Ranking antibody Fv variants against a BlaI/MecI/CopY family regulator

The starting design is an antibody Fv that sits across a patch of helices, strands and loops on its target, a BlaI/MecI/CopY family transcriptional regulator from Planctomycetia. Every structure and effect on binding here is a computed prediction, presumably a reasonable guess but never a measurement.

Target: MPENLPTDRELQILAVLWECGESTVREVYEQLRGQGEALAQNTVQAFLRLMTEKQLVKYRQRGRAFVYRAAKPQKRTRSELVSSLVQRAFDGAVDALVQSAFDAKTPSEEELQRLEELLRQHRPAKRKTGTRKQDGR

Starting design: VH: QITLKESGPTLVKPTQTLTLTCTFSGFSLSNTSLGVSWIRQPPGKALEWLASILLEDFKDYNPSLKSRLTVTKDTSKNQVVLTMTNMDPVDTATYYCARSWNIYLDYWGQGTLVTVSS VL: DIQMTQSPSSLSTSVGDRVTITCRASQDVDNDVAWYQQKPGKAPKLLIYDAYYLQSGVASRFSGSGSGTDFTFTISSLQPEDVATYFCQQAYGTPRTFGQGTKLEIK

The two are predicted to dock like this:
């Protein structure tokens, strides 16, 4: 069970912390308001307290205020969310996930180039196998 | 493109006040959560954190040097200034400014060597 | 002040070898530890933060582990460009403090 995955609202708050770094409740609130979110500051404070309990953020005292930071980097959190999705909806099949993503939206040429590079980076460096090299292909 | 650069005198006499300026680009201190820190490294010794300044509400100083240090900022010029009073030959070091992100220092200037001698 | 003690102070090894550098804090610092690389004549570069996480743009052969008082930095396969001095730093307490550094050389 993905135990402490962030909700959509918690992801919005984490996005502020990933972009801005260590922030007070007021700083998070002001950043969200600047992005058009209509959350009250007390509501942001309540989310940050819950997110501390969920181990999504850490806090410390800085002067007279508490400051919060994300407990995990964005890349790690994204991987955990995708891993949960792959396991729960695609039976662990990464290629099925990618196929569904292409069905939902055609990637741009720039995205295709990035995907080709990612595939090269994830190719197995070698196979263990003393294998059938029948083809030579 | 995030850069920081230290400028100021390279030679200071004992008892004088050192003033160093950090000029940075690629980020702004008018964004509420980024900061600049000052760090020094005496020749052959460990790095020593001196001070940090965040958005105008918070300055933090190494307690052992606090009485000698002042850090200020000019956000319109993208500059942070360190002032250190009563310089002594033991303060000879390379002085760095660095961007503070979270509790760490993610981009550093090249450093400037400051020699304190008669 | 929280003291950070690095070991070893210097290390000479071969390309392709696994390198391990340790850092011990004089008190519990949670996972609030970073590792920096400083090449001769250059500014330090952040490699690892929060003891574990790779900074953006840093090669995957670098890694970190530990919590509390004992921390480890590893290069899985040493490359020629990794010749540098490596520092740990705690950011748990004030003042933030650095280890003395480990000078890494290639035989």
């Amino acid at each position: 069970m993905p135990e402490n995955l962030p909700t959509d609202r918690e992801l919005q708050i984490l996005a502020v912390l990933w972009e801005c770094g260590e922030s007070t409740v007021r700083e998070v609130y002001e950043q969200l308001r600047g992005q058009g979110e209509a959350l009250a500051q007390n509501t942001v404070q309540a989310f940050l307290r819950l997110m501390t309990e969920k181990q999504l953020v850490k806090y410390r005292q800085r002067g007279r205020a508490f400051v919060y930071r994300a407990a995990k980097p964005q890349k790690r959190t994204r991987s955990e969310l995708v891993s949960s999705l792959v396991q729960r909806a695609f039976d662990g099949a990464v290629d099925a996930l990618v196929q569904s993503a292409f069905d939902a939206k055609t990637p741009s040429e720039e995205e295709l180039q990035r995907l080709e590079e990612l595939l090269r980076q994830h190719r197995p460096a070698k196979r263990k196998t003393g294998t059938r090299k029948q083809d030579g292909r | 493109q995030i850069t920081l650069k230290e400028s100021g005198p390279t030679l200071v006499k004992p008892t004088q006040t050192l003033t160093l300026t950090c000029t940075f680009s690629g980020f702004s201190l008018s964004n509420t959560s980024l900061g600049v820190s000052w760090i020094r490294q005496p020749p052959g010794k460990a790095l020593e954190w001196l001070a940090s300044i965040l958005l105008e509400d918070f300055k933090d100083y190494n307690p052992s040097l606090k009485s000698r240090l002042t850090v200020t900022k000019d956000t319109s010029k993208n500059q942070v200034v360190l002032t250190m009073t009563n310089m002594d030959p033991v303060d000879t070091a390379t002085y760095y400014c660095a961007r503070s992100w979270n509790i760490y220092l993610d981009y550093w200037g090249q450093g400037t060597l400051v020699t304190v001698s008669s | 002040d929280i003291q950070m003690t690095q070991s070893p102070s210097s290390l000479s090894t071969s390309v392709g070898d696994r390198v391990t550098i340790t850092c011990r804090a004089s008190q519990d610092v949670d996972n609030d530890v970073a590792w920096y690389q400083q090449k001769p004549g250059k500014a330090p570069k952040l490699l690892i933060y929060d003891a574990y996480y790779l900074q953006s743009g840093v090669a995957s052969r670098f890694s970190g582990s530990g919590s509390g008082t004992d921390f480890t930095f590893t290069i899985s396969s040493l490359q020629p460009e990794d010749v540098a001095t490596y520092f740990c730093q705690q950011a748990y307490g004030t003042p933030r403090t650095f280890g003395q550094g480990t000078k890494l050389e290639i035989k």

Numbering runs sequentially along each chain, with no antibody scheme applied. The heavy-chain loops cover the target from C20 to S23 and reach its E27, R60, R62 and R69. The light chain forms salt bridges with target K58 and R69 and rests against K72 and P73. Each candidate is built on and compared with the best design so far, called the template.

Heavy-chain F58D gives a large predicted loss. The CDR-H2 phenylalanine lies against target R62, and with aspartate there the Fv cannot be placed reliably. An acid near an arginine looks attractive, but it apparently cannot replace the broad surface of the ring.

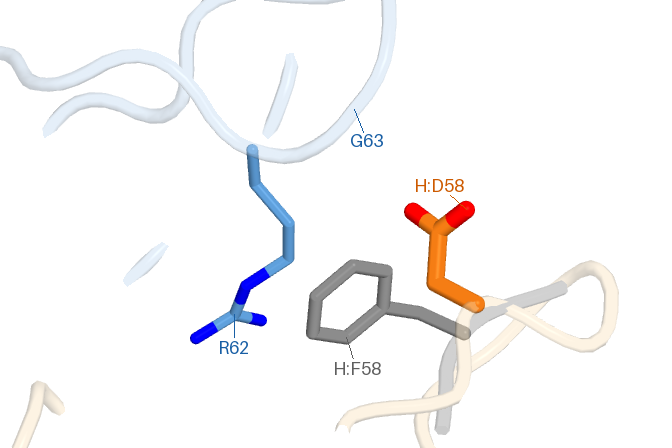
Heavy-chain F58D beside target R62 and G63, with the old side chain gray, the new one orange and target residues blue. Each close-up shows one of several predicted models, with close polar atoms joined by dashes; the discussion ignores those that don't recur across predictions.

Heavy-chain S33T comes out as a predicted loss. This CDR-H1 serine touches target C20 and hydrogen bonds to S23, while the threonine version has an uncertain binding mode. Threonine keeps the hydroxyl, so its extra methyl may be crowding a tight spot.

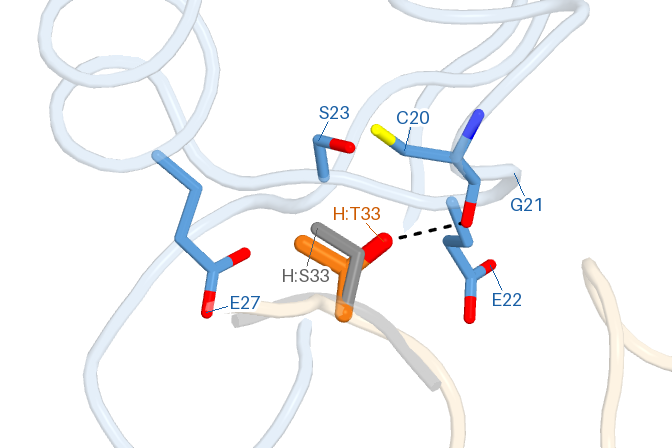
Heavy-chain S33T with target C20 through S23 and E27.

For heavy-chain T32L, the result is a predicted loss. Threonine in CDR-H1 rests on E27 in a target helix, and no dependable complex emerges with leucine. A longer, wholly nonpolar side chain plausibly makes a poorer neighbor for that carboxylate.

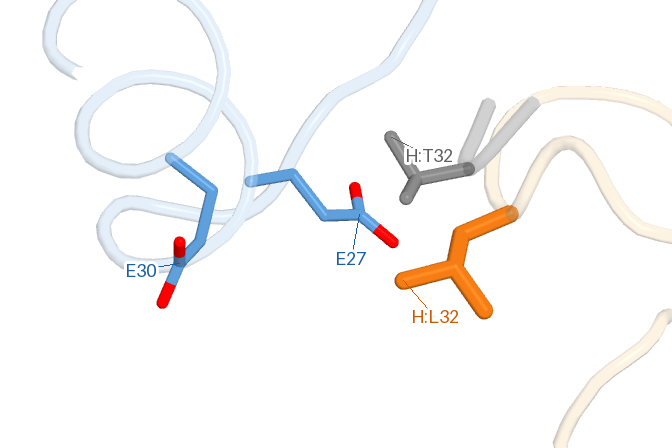
Heavy-chain T32L near target E27 and E30.

Heavy-chain W101S leads to a predicted loss. The CDR-H3 tryptophan covers target G21, where the lack of a side chain lets a flat ring approach the backbone. Serine is probably too small to do the same, though its placement is unresolved.

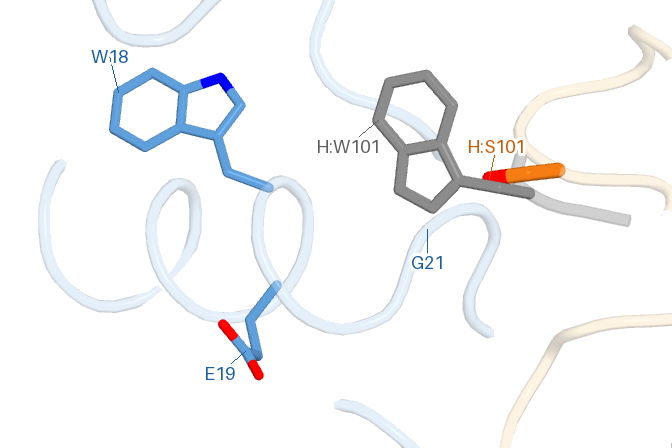
Heavy-chain W101S with target W18, E19 and G21.

With heavy-chain F58I, the Fv takes a predicted loss, milder than with aspartate. The change removes the ring lying on target R62, and the new contacts are uncertain. Taken together, the substitutions suggest that hydrophobic bulk helps here and that an aromatic face suits arginine better still.

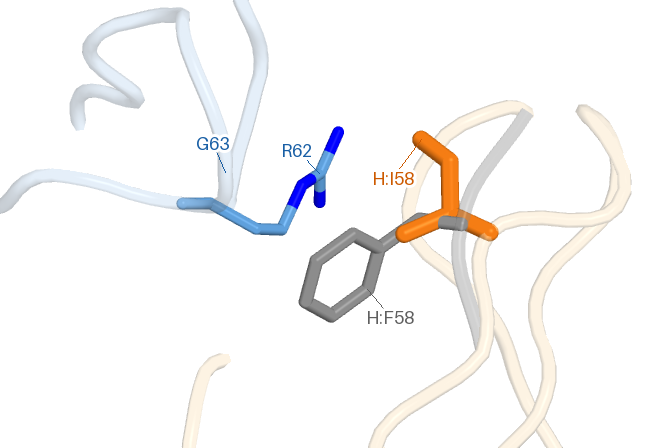
Heavy-chain F58I next to target R62 and G63.

Heavy-chain S33I produces a large predicted loss. Isoleucine cannot make serine's hydrogen bond to target S23, brings more bulk to a position beside C20, and leaves the docking unsettled. The decline from serine through threonine to isoleucine fits a site with little room for branching.

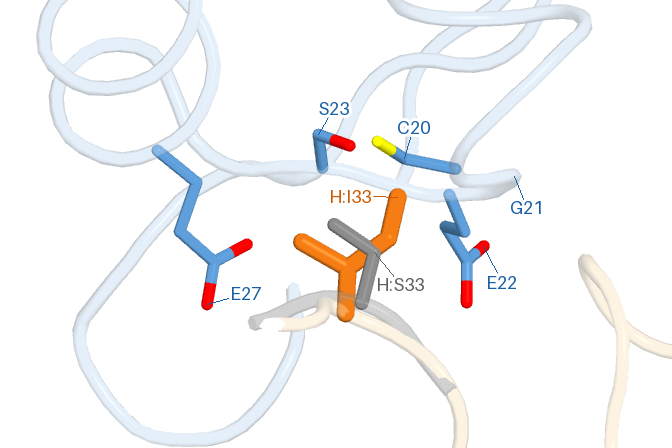
Heavy-chain S33I laid onto the template's pose, with target C20 through S23 and E27.

Light-chain Y49D registers a predicted loss. This framework tyrosine only grazes target P73, and the variant has no trustworthy placement. So faint a contact does not explain the result, although the ring might support the neighboring loops.

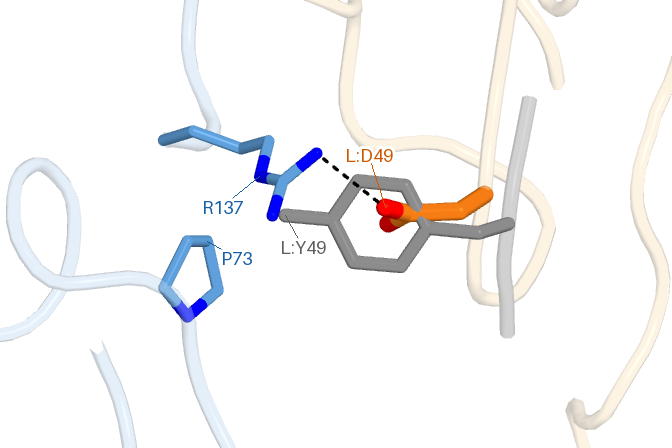
Light-chain Y49D with target P73 and R137.

Combining heavy-chain L55Y + W101Y with light-chain D32W yields a predicted loss. In the template, heavy-chain L55 brushes target E27, heavy-chain W101 covers target G21, and light-chain D32 forms salt bridges with target K58 and R69. Where the new rings would sit is unclear. Removing an acid from that basic patch is a reasonable suspect, but the changes cannot be separated.

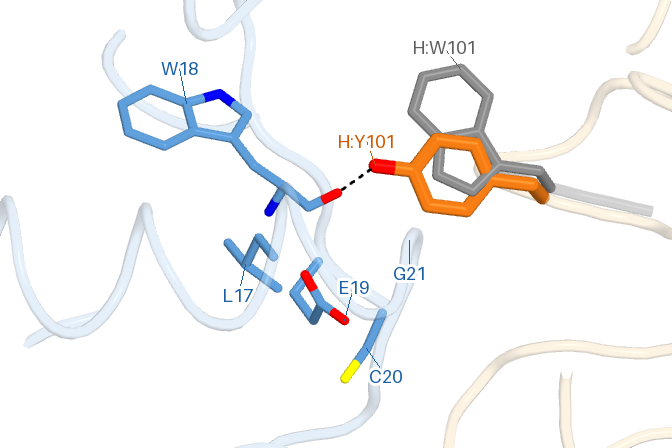
Heavy-chain W101Y alongside target L17 through G21.

Light-chain Y52E gives a predicted gain. The CDR-L2 tyrosine has no consistent partner, whereas glutamate forms a salt bridge with R76 on a target helix. The benefit likely comes from extending the light chain's charge pairing to another basic residue. This candidate becomes the template.

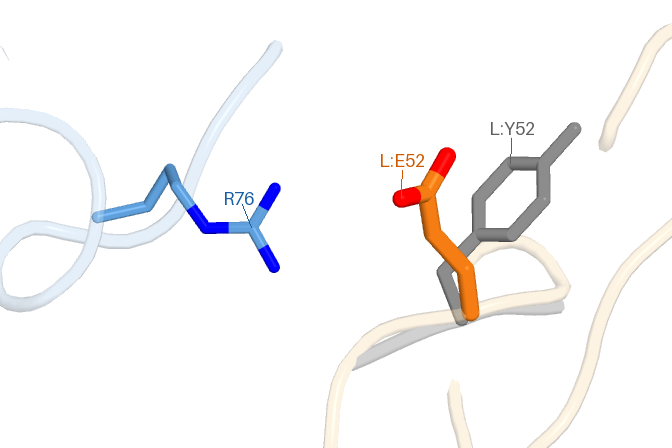
Light-chain Y52E and target R76.

Heavy-chain I103A leaves predicted binding about level. Isoleucine in CDR-H3 lies against target R60 and R69, while alanine only skims target E22 and R60. Elsewhere, heavy-chain L34 now meets target C20, heavy-chain W101 hydrogen bonds to the target W18 backbone, and the heavy-chain N102 backbone bonds to target R69. In exchange, heavy-chain S33 gives up a hydrogen bond to the target E22 backbone, and light-chain D30 and D32 lose their salt bridges to target K58 and R69, respectively. These shifts seem to cancel, and the template keeps isoleucine.

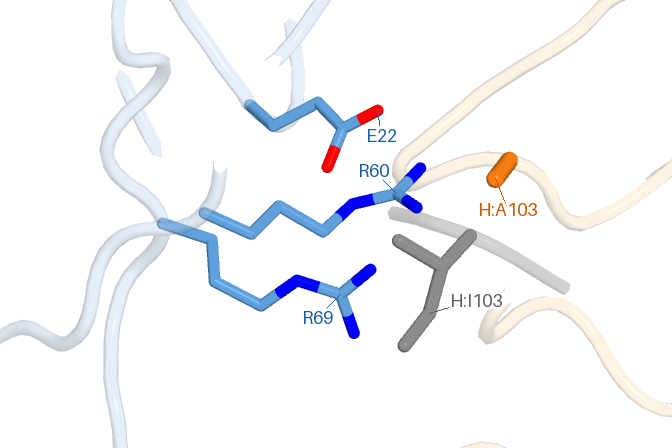
Heavy-chain I103A among target E22, R60 and R69.

Heavy-chain F58I + W101K + I103A amounts to a large predicted loss. The original side chains cover target R62 and G63, G21, and R60 and R69, respectively, and their replacements give no reliable complex. Heavy-chain F58I is already unfavorable alone, and thinning several packing surfaces at once may leave too little to compensate.

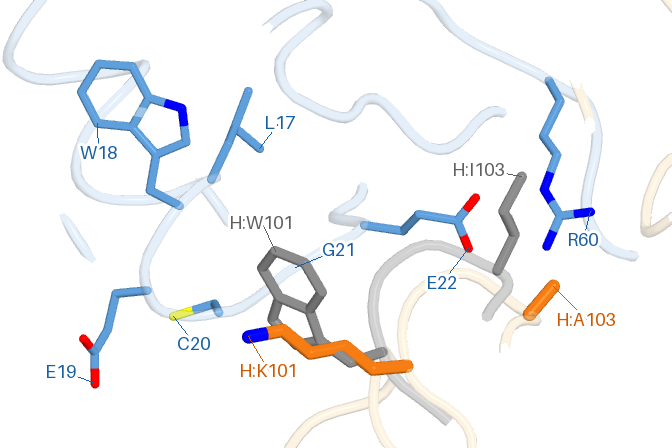
Heavy-chain W101K + I103A with target L17 through E22 and R60.

The candidate carrying heavy-chain E56D + I103V and light-chain D50L shows a large predicted loss. Beforehand, heavy-chain E56 just reaches target E27, heavy-chain I103 leans on target R60 and R69, and light-chain D50 forms a salt bridge with that same R69. The new arrangement is too uncertain to read. Leucine cannot pair with arginine, which could be costly, but nothing isolates that change.

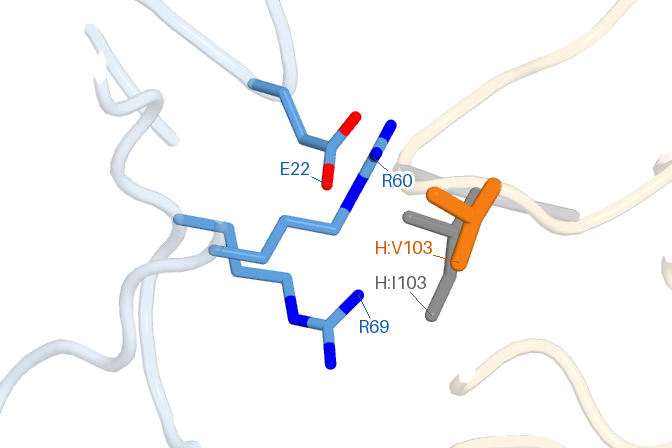
Heavy-chain I103V near target E22, R60 and R69.

Heavy-chain W101G brings a large predicted loss. No side chain remains to cover target G21, and the Fv finds no convincing orientation. As with serine, the missing ring is the likely cause, and glycine may also loosen CDR-H3.

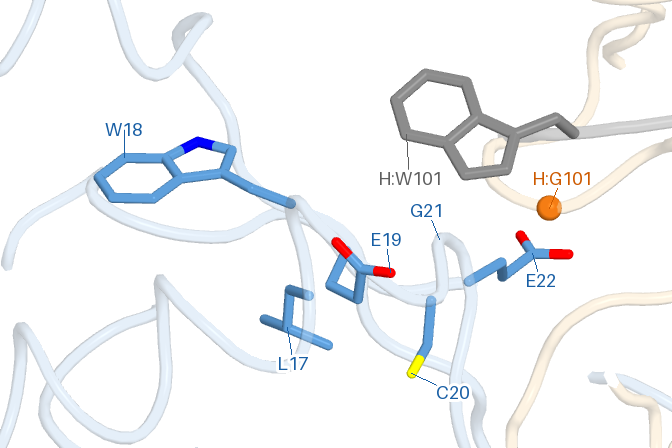
Heavy-chain W101G beside target L17 through E22.

On its own, heavy-chain E56D is a predicted gain. The shorter CDR-H2 acid trades a glancing contact with target E27 for one with R62. Heavy-chain T32 picks up a hydrogen bond to target E27, while heavy-chain S33 loses its bond to the target E22 backbone. Moving negative charge from an acidic neighbor toward a basic one probably helps. The result also suggests that the earlier combination suffers from its other changes. Heavy-chain D56 joins light-chain E52 in the template.

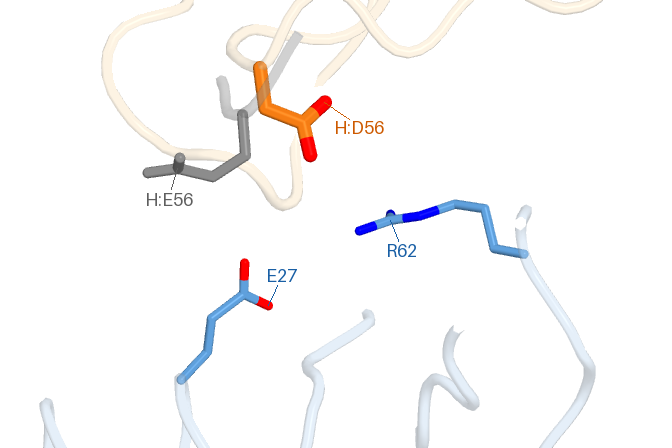
Heavy-chain E56D with target E27 and R62.

Heavy-chain S33G + L54D + L55Y comes out as a predicted gain. In the current template, the serine hydrogen bonds to the target C20 backbone and sits against G21 and E22, whereas glycine only lightly meets target C20 and E22. Heavy-chain D54 replaces leucine's packing against target R62 with a salt bridge. Heavy-chain Y55 rests on target E27 and hydrogen bonds to it, where leucine has no lasting contact. Heavy-chain D56 now also forms a salt bridge with target R62, and heavy-chain T32 loses its hydrogen bond to target E27. Better polar matching along CDR-H2 may outweigh what CDR-H1 gives up, but the credit belongs to the set, and all three changes are kept.

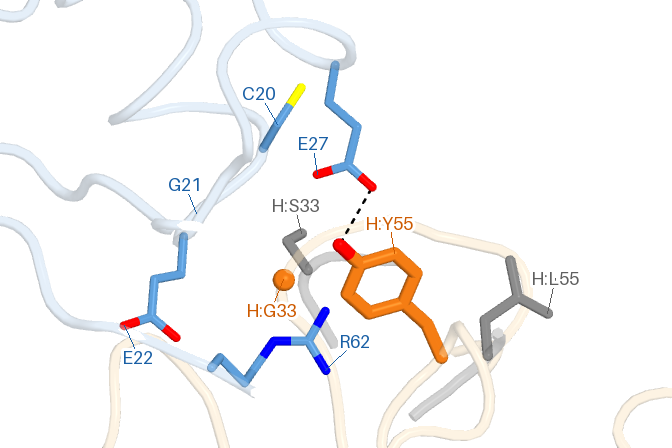
Heavy-chain S33G + L55Y with target C20, G21, E22, E27 and R62.

That candidate ranks best overall, carrying heavy-chain S33G + L54D + L55Y + E56D and light-chain Y52E. It represents a large predicted gain over the start, and its interface is modelled with confidence.

Best design: VH: QITLKESGPTLVKPTQTLTLTCTFSGFSLSNTGLGVSWIRQPPGKALEWLASIDYDDFKDYNPSLKSRLTVTKDTSKNQVVLTMTNMDPVDTATYYCARSWNIYLDYWGQGTLVTVSS VL: DIQMTQSPSSLSTSVGDRVTITCRASQDVDNDVAWYQQKPGKAPKLLIYDAEYLQSGVASRFSGSGSGTDFTFTISSLQPEDVATYFCQQAYGTPRTFGQGTKLEIK

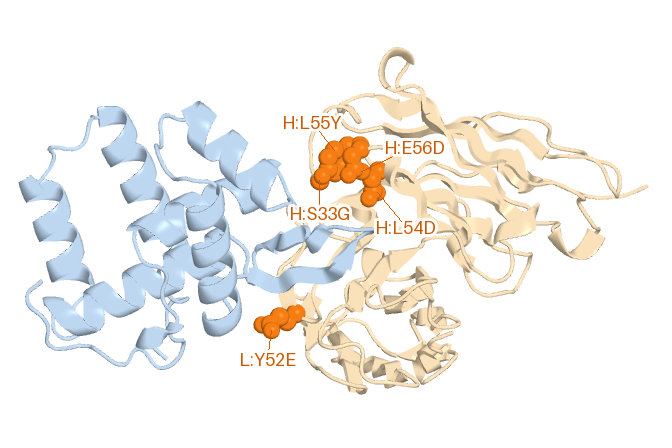
The whole final complex, with the target pale blue, the binder pale orange and side chains that differ from the start as orange spheres.

Against this target, the predictions favor acids facing the basic residues: heavy-chain D54 and D56 at target R62, light-chain D30, D32 and D50 around target K58 and R69, and light-chain E52 at target R76. Hydrogen bonds accompany them, from light-chain N31 to target K58 and from heavy-chain N102 to the target E22 backbone. Light-chain R96 remains close to target R60, a like-charge pairing that no candidate tests.

The favored design also has aromatic rings covering the surface: heavy-chain F58 on target R62 and G63, heavy-chain W101 over target E19 through G21, heavy-chain Y55 on target E27, and light-chain Y53 against target K72, P73 and R76. Heavy-chain position 33 appears to need a small residue, while heavy-chain position 103 tolerates alanine as a lone change. The predictions argue against branching at heavy-chain 33, leucine at heavy-chain 32, and removing the rings of heavy-chain F58, heavy-chain W101 or light-chain Y49, even where a nearby positive charge makes an acid tempting.